The target was the stress-response A/B barrel domain of DABB1, a protein from Arabidopsis thaliana. The site was a largely helical surface mixing hydrophobic and charged side chains, and the binder was an antibody Fv.

Target sequence: VEHVVLFKLNDDDVDSGKINSMVNGINELVNLDQVLHLYCGSIHRLITTTASDFTHVLHSRYRSKEDLNAYAIHPDHVRVVKESESIREDIMAVDW

Starting design: VH: QITLKESGPTLVKPTQTLTLTCTFSGFSLTTSGMAVSWIRQPPGKALEWLASIYWNDAEVYNPSLKSRLTVTKDTSKNQVVLTMTNMDPVDTATYYCARIKYIELDYWGQGTLVTVSS VL: DIQMTQSPSSLSTSVGDRVTITCRASQDISKWVAWYQQKPGKAPKLLIYDADTLQSGVASRFSGSGSGTDFTFTISSLQPEDVATYFCQQTLNYPPTFGQGTKLEIK

Co-folded model of the target and the binder:
């Protein structure tokens, strides 16, 4: 199962340290047993038919939907989500 | 206003199956990051986590009790149901349901005392 | 499983006193501890999470500190309504586990 998330982040007067902490925290999740592959970084190019300010992307891979769900509720993942909540304005997520 | 309430039998005989229902309002179990947990507290003893069920259908059980526990949800009714098989007098406790938002158990029901005796 | 050991098991002090309760984890749990208040006949109420972060709507006389294995919960000036049992909980891993509680009474 492939998992992709696009992040729209609040970067008006926001300290770029919070964005870097989120990205680093997400990339450390590669060490979880459920994760086959995981990378988070800046979007090089976004092509869309709507106005969009998504700047960062996560791509990860799991053996199954069940492993993706276990990753999603893993305390390490949930802490990253909780600690970065204030800078996330929107997300788009796709699994295939 | 977020509320949770436990309902079910208050007296159960040894070997019977306990079924408890948690009915909640003020949040949806379809919202990402949400879960409902079951926790029990024997009289005068520490809290013991039993099981949790998440918005994404993940179910997690206390390993020491896993063979006896089942948790299910009906998101359209805002209900979570705990089933615990083969009840014994040592299972006498107050049973709580509580909300998880991310990690913490931030809202709790009032609890229901379940007595297991002949 | 991660064991949480609280000290003291009970405590009796006077209104206005500073109260300190400690919790020790059986392994390093970073700052992943929560503190709950349970008044007689009532459900637990979350006071503090992530060792030192106050839950919304909780009085500022409550505070927490610590990391690793040793954690402290403090009431800066005890009030009559603070009579309760207080529990710590590790939030690092499943299964979540709780301390045995500290019963706080007014002298």

Nothing here was measured; structures and binding effects alike were computed predictions. Numbering runs sequentially along each chain, not by an antibody scheme. Each design was made from the best so far, called the working design.

The first design combined heavy-chain K101S, at a lysine with no steady target contact, and light-chain W32Y, at a tryptophan resting on target Arg79. Its predicted grip was no tighter or looser than before. The tyrosine still lay against Arg79, which gained a hydrogen bond from the light-chain Leu92 backbone but lost contact with heavy-chain Ile103. Neither change was kept.

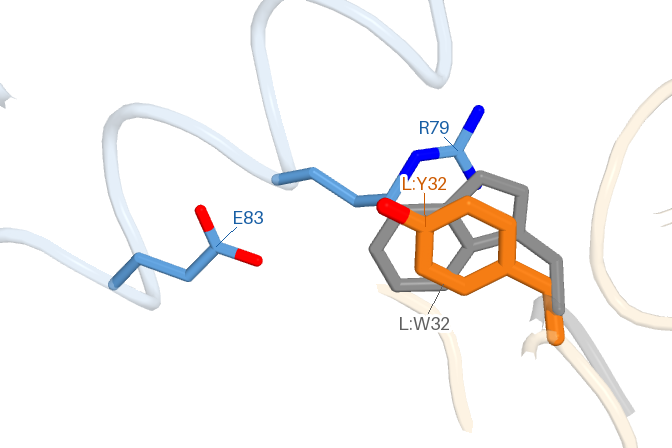
Light-chain W32Y near target Arg79 and Glu83, with the old side chain gray, the new one orange and target residues blue. Each close-up shows one of several predicted models, with close polar atoms joined by dashes; the description keeps to bonds found in a majority of the models.

Light-chain T53K replaced a CDR-L2 threonine that made no lasting contact. With it, the binder was expected to bind as before. The lysine did not engage the target either, which probably explains the indifference.

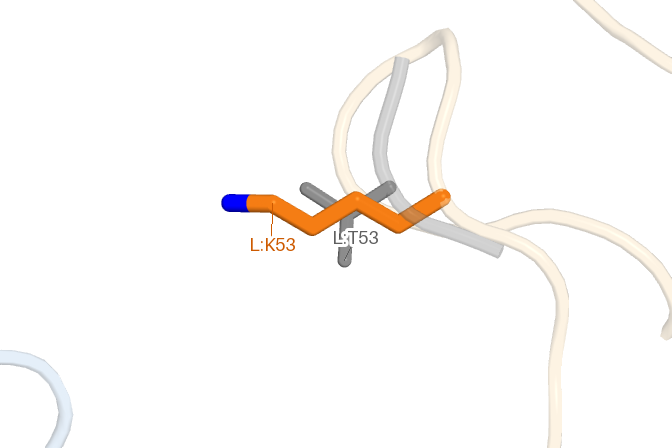
Light-chain T53K, with no target residue close enough to draw.

Heavy-chain N56Y replaced a CDR-H2 asparagine hydrogen-bonded to target Asn69, while light-chain L92S replaced a leucine grazing target Pro75 and Arg79. Predicted affinity matched the working design's. The tyrosine lay against target Ala72 and Ile73 and bonded to their backbone, perhaps trading one attachment for another.

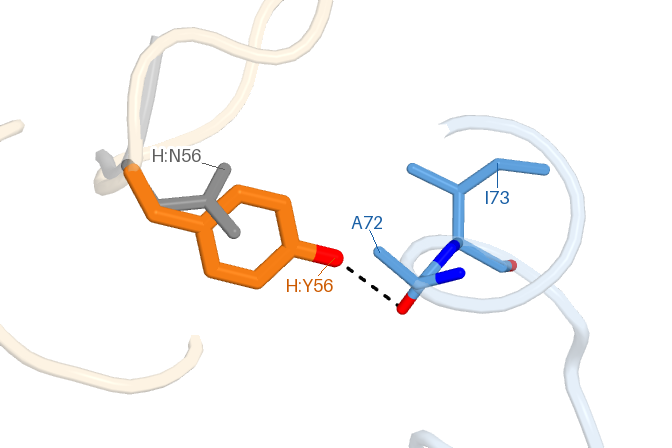
Heavy-chain N56Y near target Ala72 and Ile73, with the old binder laid onto the new pose.

Next came heavy-chain Y54I and V60Y with light-chain W32Q. Heavy-chain Tyr54 had leaned on target Ile73, which the valine only brushed, and the tryptophan had covered target Arg79. The outcome was a large loss of predicted binding. No reliable pose emerged, so contacts could not explain it, though removing aromatic rings from both chains may have contributed.

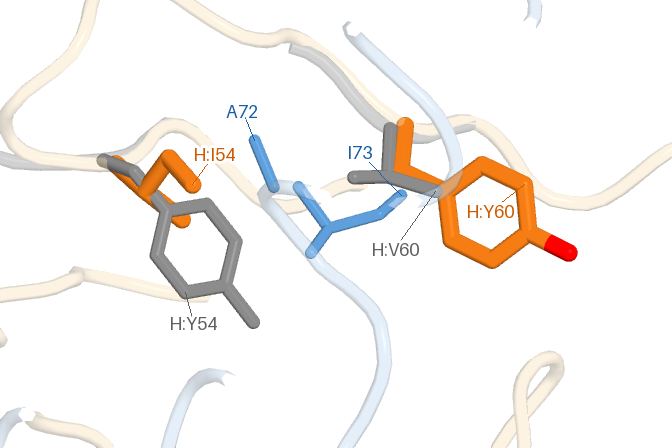
Heavy-chain Y54I and V60Y near target Ala72 and Ile73, with the old binder laid onto the new pose.

Heavy-chain E104W replaced a glutamate salt-bridged to target Lys82, alongside light-chain W32D and L92Y, both beside target Arg79. Together they made the modelled binder less sticky. The aspartate paired with both basic residues, the tyrosine engaged Arg79, and the new tryptophan lay on Lys82. The new salt bridges apparently did not repay losing the original one and some of heavy-chain Tyr102's packing.

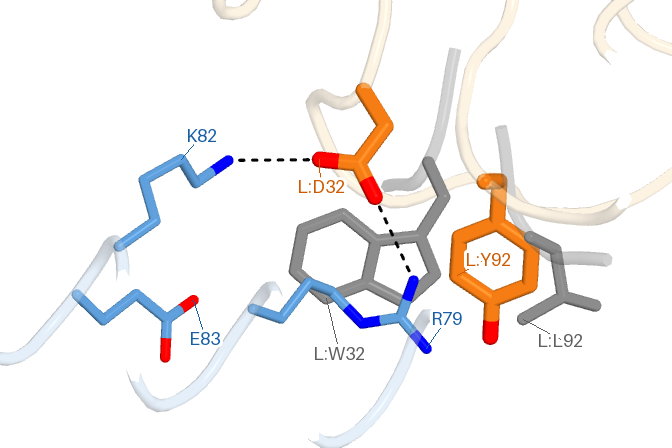
Light-chain W32D and L92Y near target Arg79, Lys82 and Glu83.

Heavy-chain N56Q lengthened the amide residue bonded to target Asn69. The predicted grip stayed about the same. Glutamine lost those bonds, but heavy-chain Val60 and light-chain Tyr94 settled against target Ile73, possibly compensating.

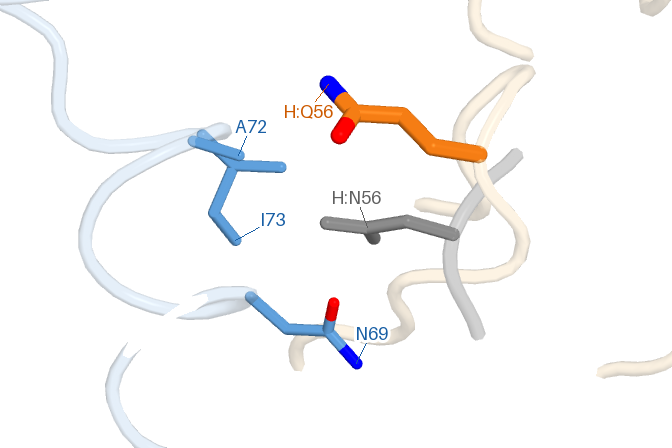
Heavy-chain N56Q near target Asn69, Ala72 and Ile73.

Heavy-chain W55L and A58I altered a tryptophan touching target Ala72 and Ile73 and an alanine touching Ile73. The binder was predicted to hold on as before. Leucine found no steady contact and heavy-chain Asn56 released target Asn69, but the larger isoleucine reached both Asn69 and Ile73, plausibly balancing the losses.

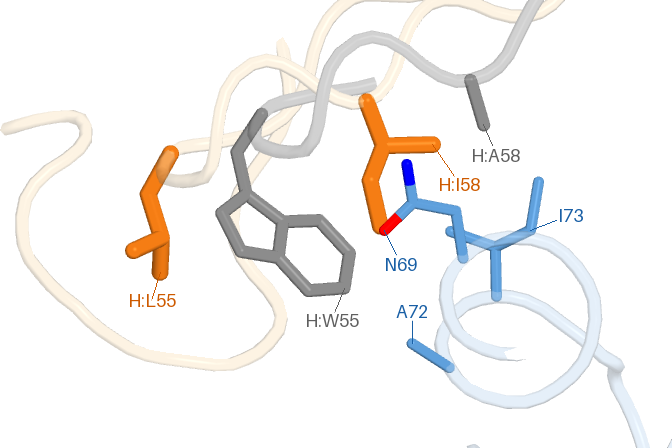
Heavy-chain A58I and W55L near target Asn69, Ala72 and Ile73.

Heavy-chain I103W enlarged a CDR-H3 residue lying on target Val78 and Arg79. Against the working design, still the starting sequence, computed affinity was unchanged. Tryptophan covered target Pro75 and Val78, seemingly shifting the packing without improving it, and the light-chain Leu92 backbone bonded to Arg79.

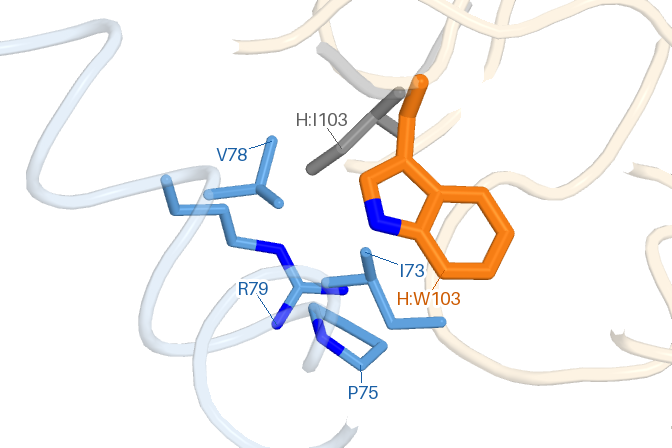
Heavy-chain I103W near target Ile73, Pro75, Val78 and Arg79.

Light-chain W32Y was then made alone, replacing the CDR-L1 tryptophan on target Arg79. The outcome was a gain in predicted binding, and this became the working design. Tyrosine kept the contact, and its smaller ring may have helped Arg79 reach the light-chain Leu92 backbone. That bond had also formed in designs that gained nothing, so it was at most a partial explanation. In the first design, heavy-chain K101S had apparently offset the benefit.

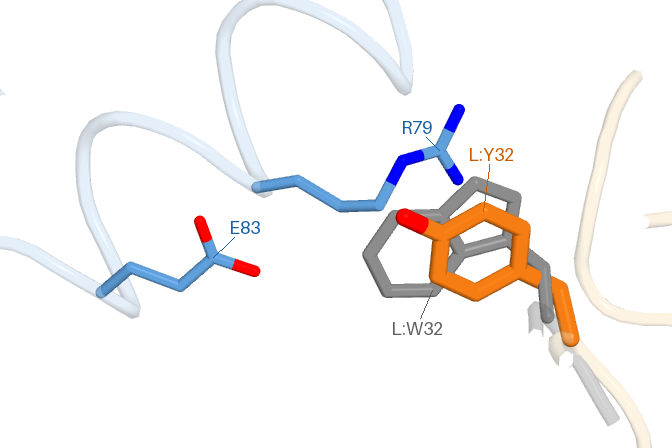
Light-chain W32Y near target Arg79 and Glu83.

Heavy-chain Y102N replaced a tyrosine that spanned target Val78, Val81, Lys82 and Glu85 and hydrogen-bonded to the last. It left the modelled binder no more or less sticky. Asparagine touched only Val78, and the contacts did not explain why this cost so little.

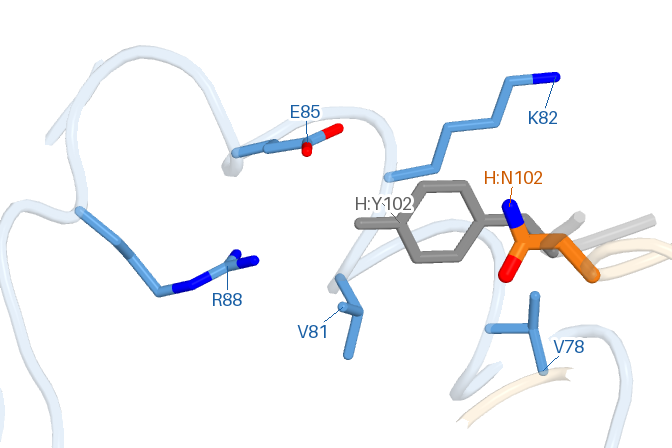
Heavy-chain Y102N near target Val78, Val81, Lys82, Glu85 and Arg88.

Light-chain Y49W, T91D and L92D altered a framework tyrosine skimming target Lys82 and two CDR-L3 residues whose backbones bonded to target Arg79. The predicted grip was looser. Tryptophan met Lys82 and light-chain Asp91 formed a salt bridge with Arg79, but the neighboring backbone bond disappeared and light-chain Asp50 came close to target Glu83. Repulsion among acids may have outweighed the new pairing.

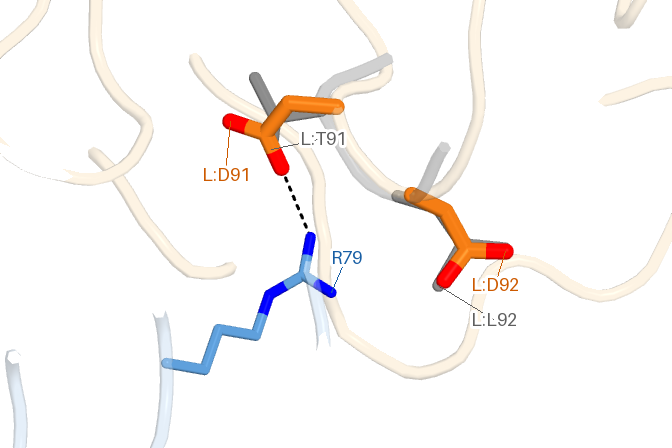
Light-chain T91D and L92D near target Arg79.

Heavy-chain Y102L and I103E replaced residues that together covered the target from Pro75 to Glu85, while light-chain Y49Q sat at the edge of target Lys82. The binder was expected to bind more loosely. Glutamate bridged target Arg79 and Lys82, but leucine lost target Val81 and Glu85, and glutamine remained peripheral. Stripping water from a charge beside hydrophobic target Val78 may have been costly.

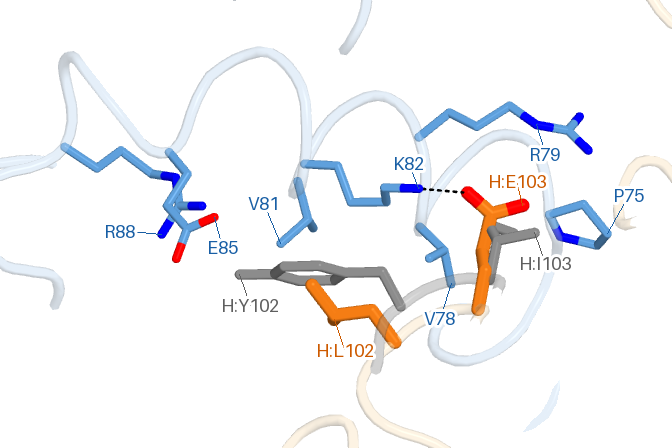
Heavy-chain Y102L and I103E near target Val78, Arg79, Val81, Lys82 and Glu85.

Heavy-chain G33M and E104D came with light-chain L92Y. The glycine had lacked steady contact, the glutamate had paired with target Lys82, and the leucine backbone had bonded to target Arg79. Predicted affinity rose, and all three changes entered the working design. Methionine reached from CDR-H1 onto target Val78 and Val81, the other two preserved their interactions, and light-chain Tyr32 gained a hydrogen bond to target Glu83. Added hydrophobic burial was a plausible cause, though no change was tested alone.

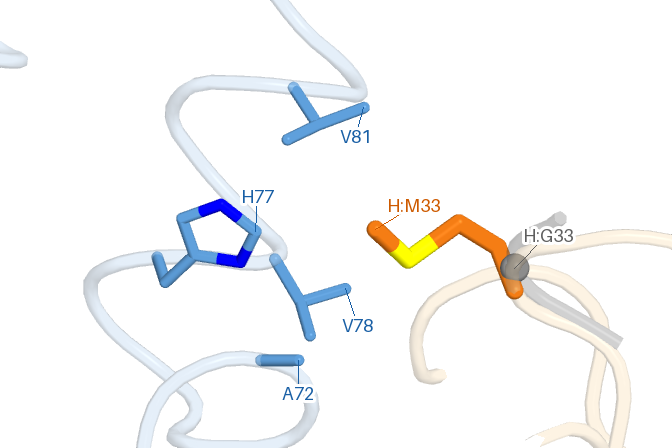
Heavy-chain G33M near target Ala72, His77, Val78 and Val81.

Heavy-chain Y54F removed the hydroxyl from the ring on target Ile73, and heavy-chain K101D reversed a charge that had no steady target partner. Predicted binding showed no real change. Phenylalanine kept the contact and aspartate made none, suggesting that the hydroxyl was dispensable.

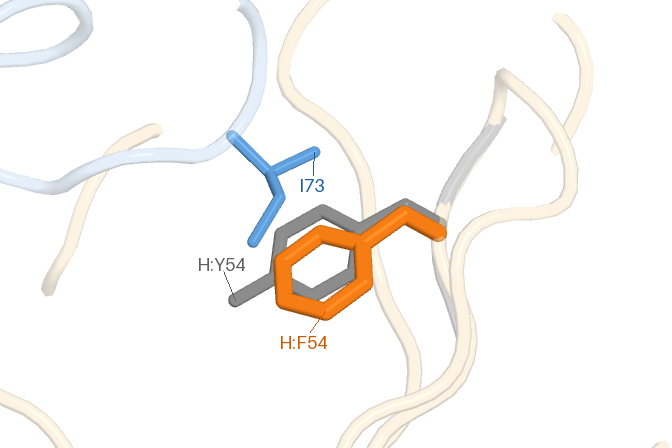
Heavy-chain Y54F near target Ile73.

Heavy-chain N56T put a branched side chain in place of the asparagine bonded to target Asn69. It made the modelled binder less sticky. Threonine only skimmed the surface, and heavy-chain Trp55 and Ile103 lost some contacts. Since glutamine had earlier shed the Asn69 bonds without penalty, threonine's shape or the altered working design probably mattered too.

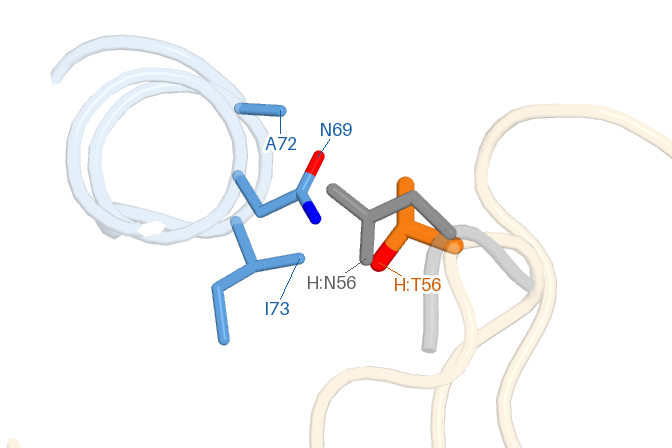
Heavy-chain N56T near target Asn69, Ala72 and Ile73.

Heavy-chain N56S replaced the same asparagine, together with light-chain Y92Q, at the backbone bond to target Arg79, and light-chain N93V, at the fringe of target Pro75. The predicted grip loosened. Serine and glutamine lost their predecessors' hydrogen bonds, valine made no steady contact, and light-chain Tyr32 let go of target Glu83. New bonds to Arg79 elsewhere apparently fell short of compensating.

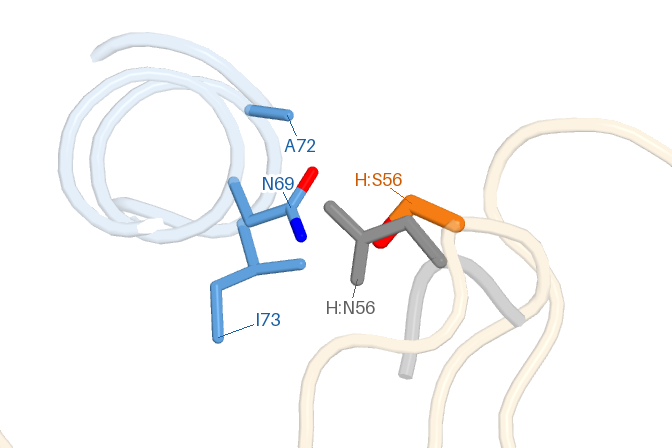
Heavy-chain N56S near target Asn69, Ala72 and Ile73.

Heavy-chain Y54H exchanged the ring on target Ile73, while light-chain N93V replaced the asparagine grazing target Pro75. The binder was predicted to bind slightly more tightly, and both changes were kept. Each new residue touched what the old one had. Light-chain Tyr49 and Tyr92 closed onto target Lys82 and Arg79, respectively, and heavy-chain Ile103 shifted to Pro75, so the small benefit may have been indirect.

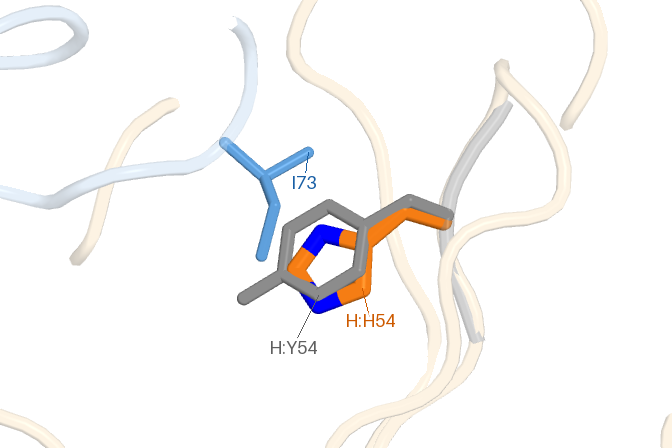
Heavy-chain Y54H near target Ile73.

That design was the best overall, with predicted binding far better than the start's. It carried heavy-chain G33M, Y54H and E104D and light-chain W32Y, L92Y and N93V.

Final design: VH: QITLKESGPTLVKPTQTLTLTCTFSGFSLTTSMMAVSWIRQPPGKALEWLASIHWNDAEVYNPSLKSRLTVTKDTSKNQVVLTMTNMDPVDTATYYCARIKYIDLDYWGQGTLVTVSS VL: DIQMTQSPSSLSTSVGDRVTITCRASQDISKYVAWYQQKPGKAPKLLIYDADTLQSGVASRFSGSGSGTDFTFTISSLQPEDVATYFCQQTYVYPPTFGQGTKLEIK

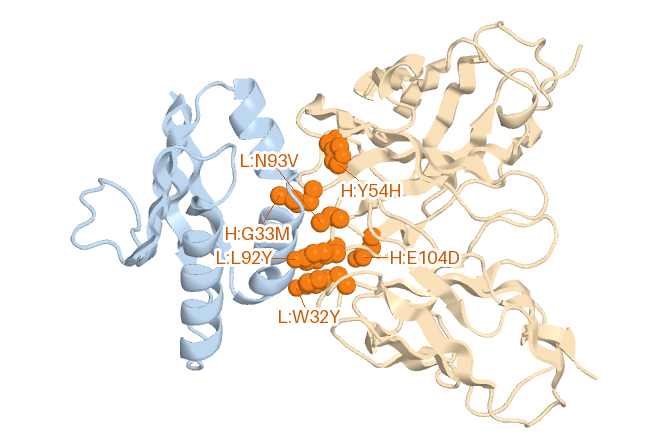
The final complex, with the target pale blue, the binder pale orange and side chains that differ from the start as orange spheres.

On the target's hydrophobic patches, the predictions favored a ring at heavy-chain position 54 against Ile73 and, as part of a combined change, methionine at heavy-chain position 33 against Val78 and Val81. Heavy-chain Trp55, Tyr102 and Ile103 added packing but tolerated some substitution. Near target Asn69, asparagine at heavy-chain position 56 was preferred to threonine, while longer residues had been tolerated in the starting design.

Around the target's charges, the predictions favored light-chain Tyr32 against Arg79, backbone hydrogen bonds to that arginine from light-chain positions 91 and 92, and acids at heavy-chain position 104 and light-chain position 50 for target Lys82. They disfavored the design that removed the rings at heavy-chain position 54 and light-chain position 32 together. They also disfavored every combination that placed extra acids against target Arg79, even though new salt bridges formed.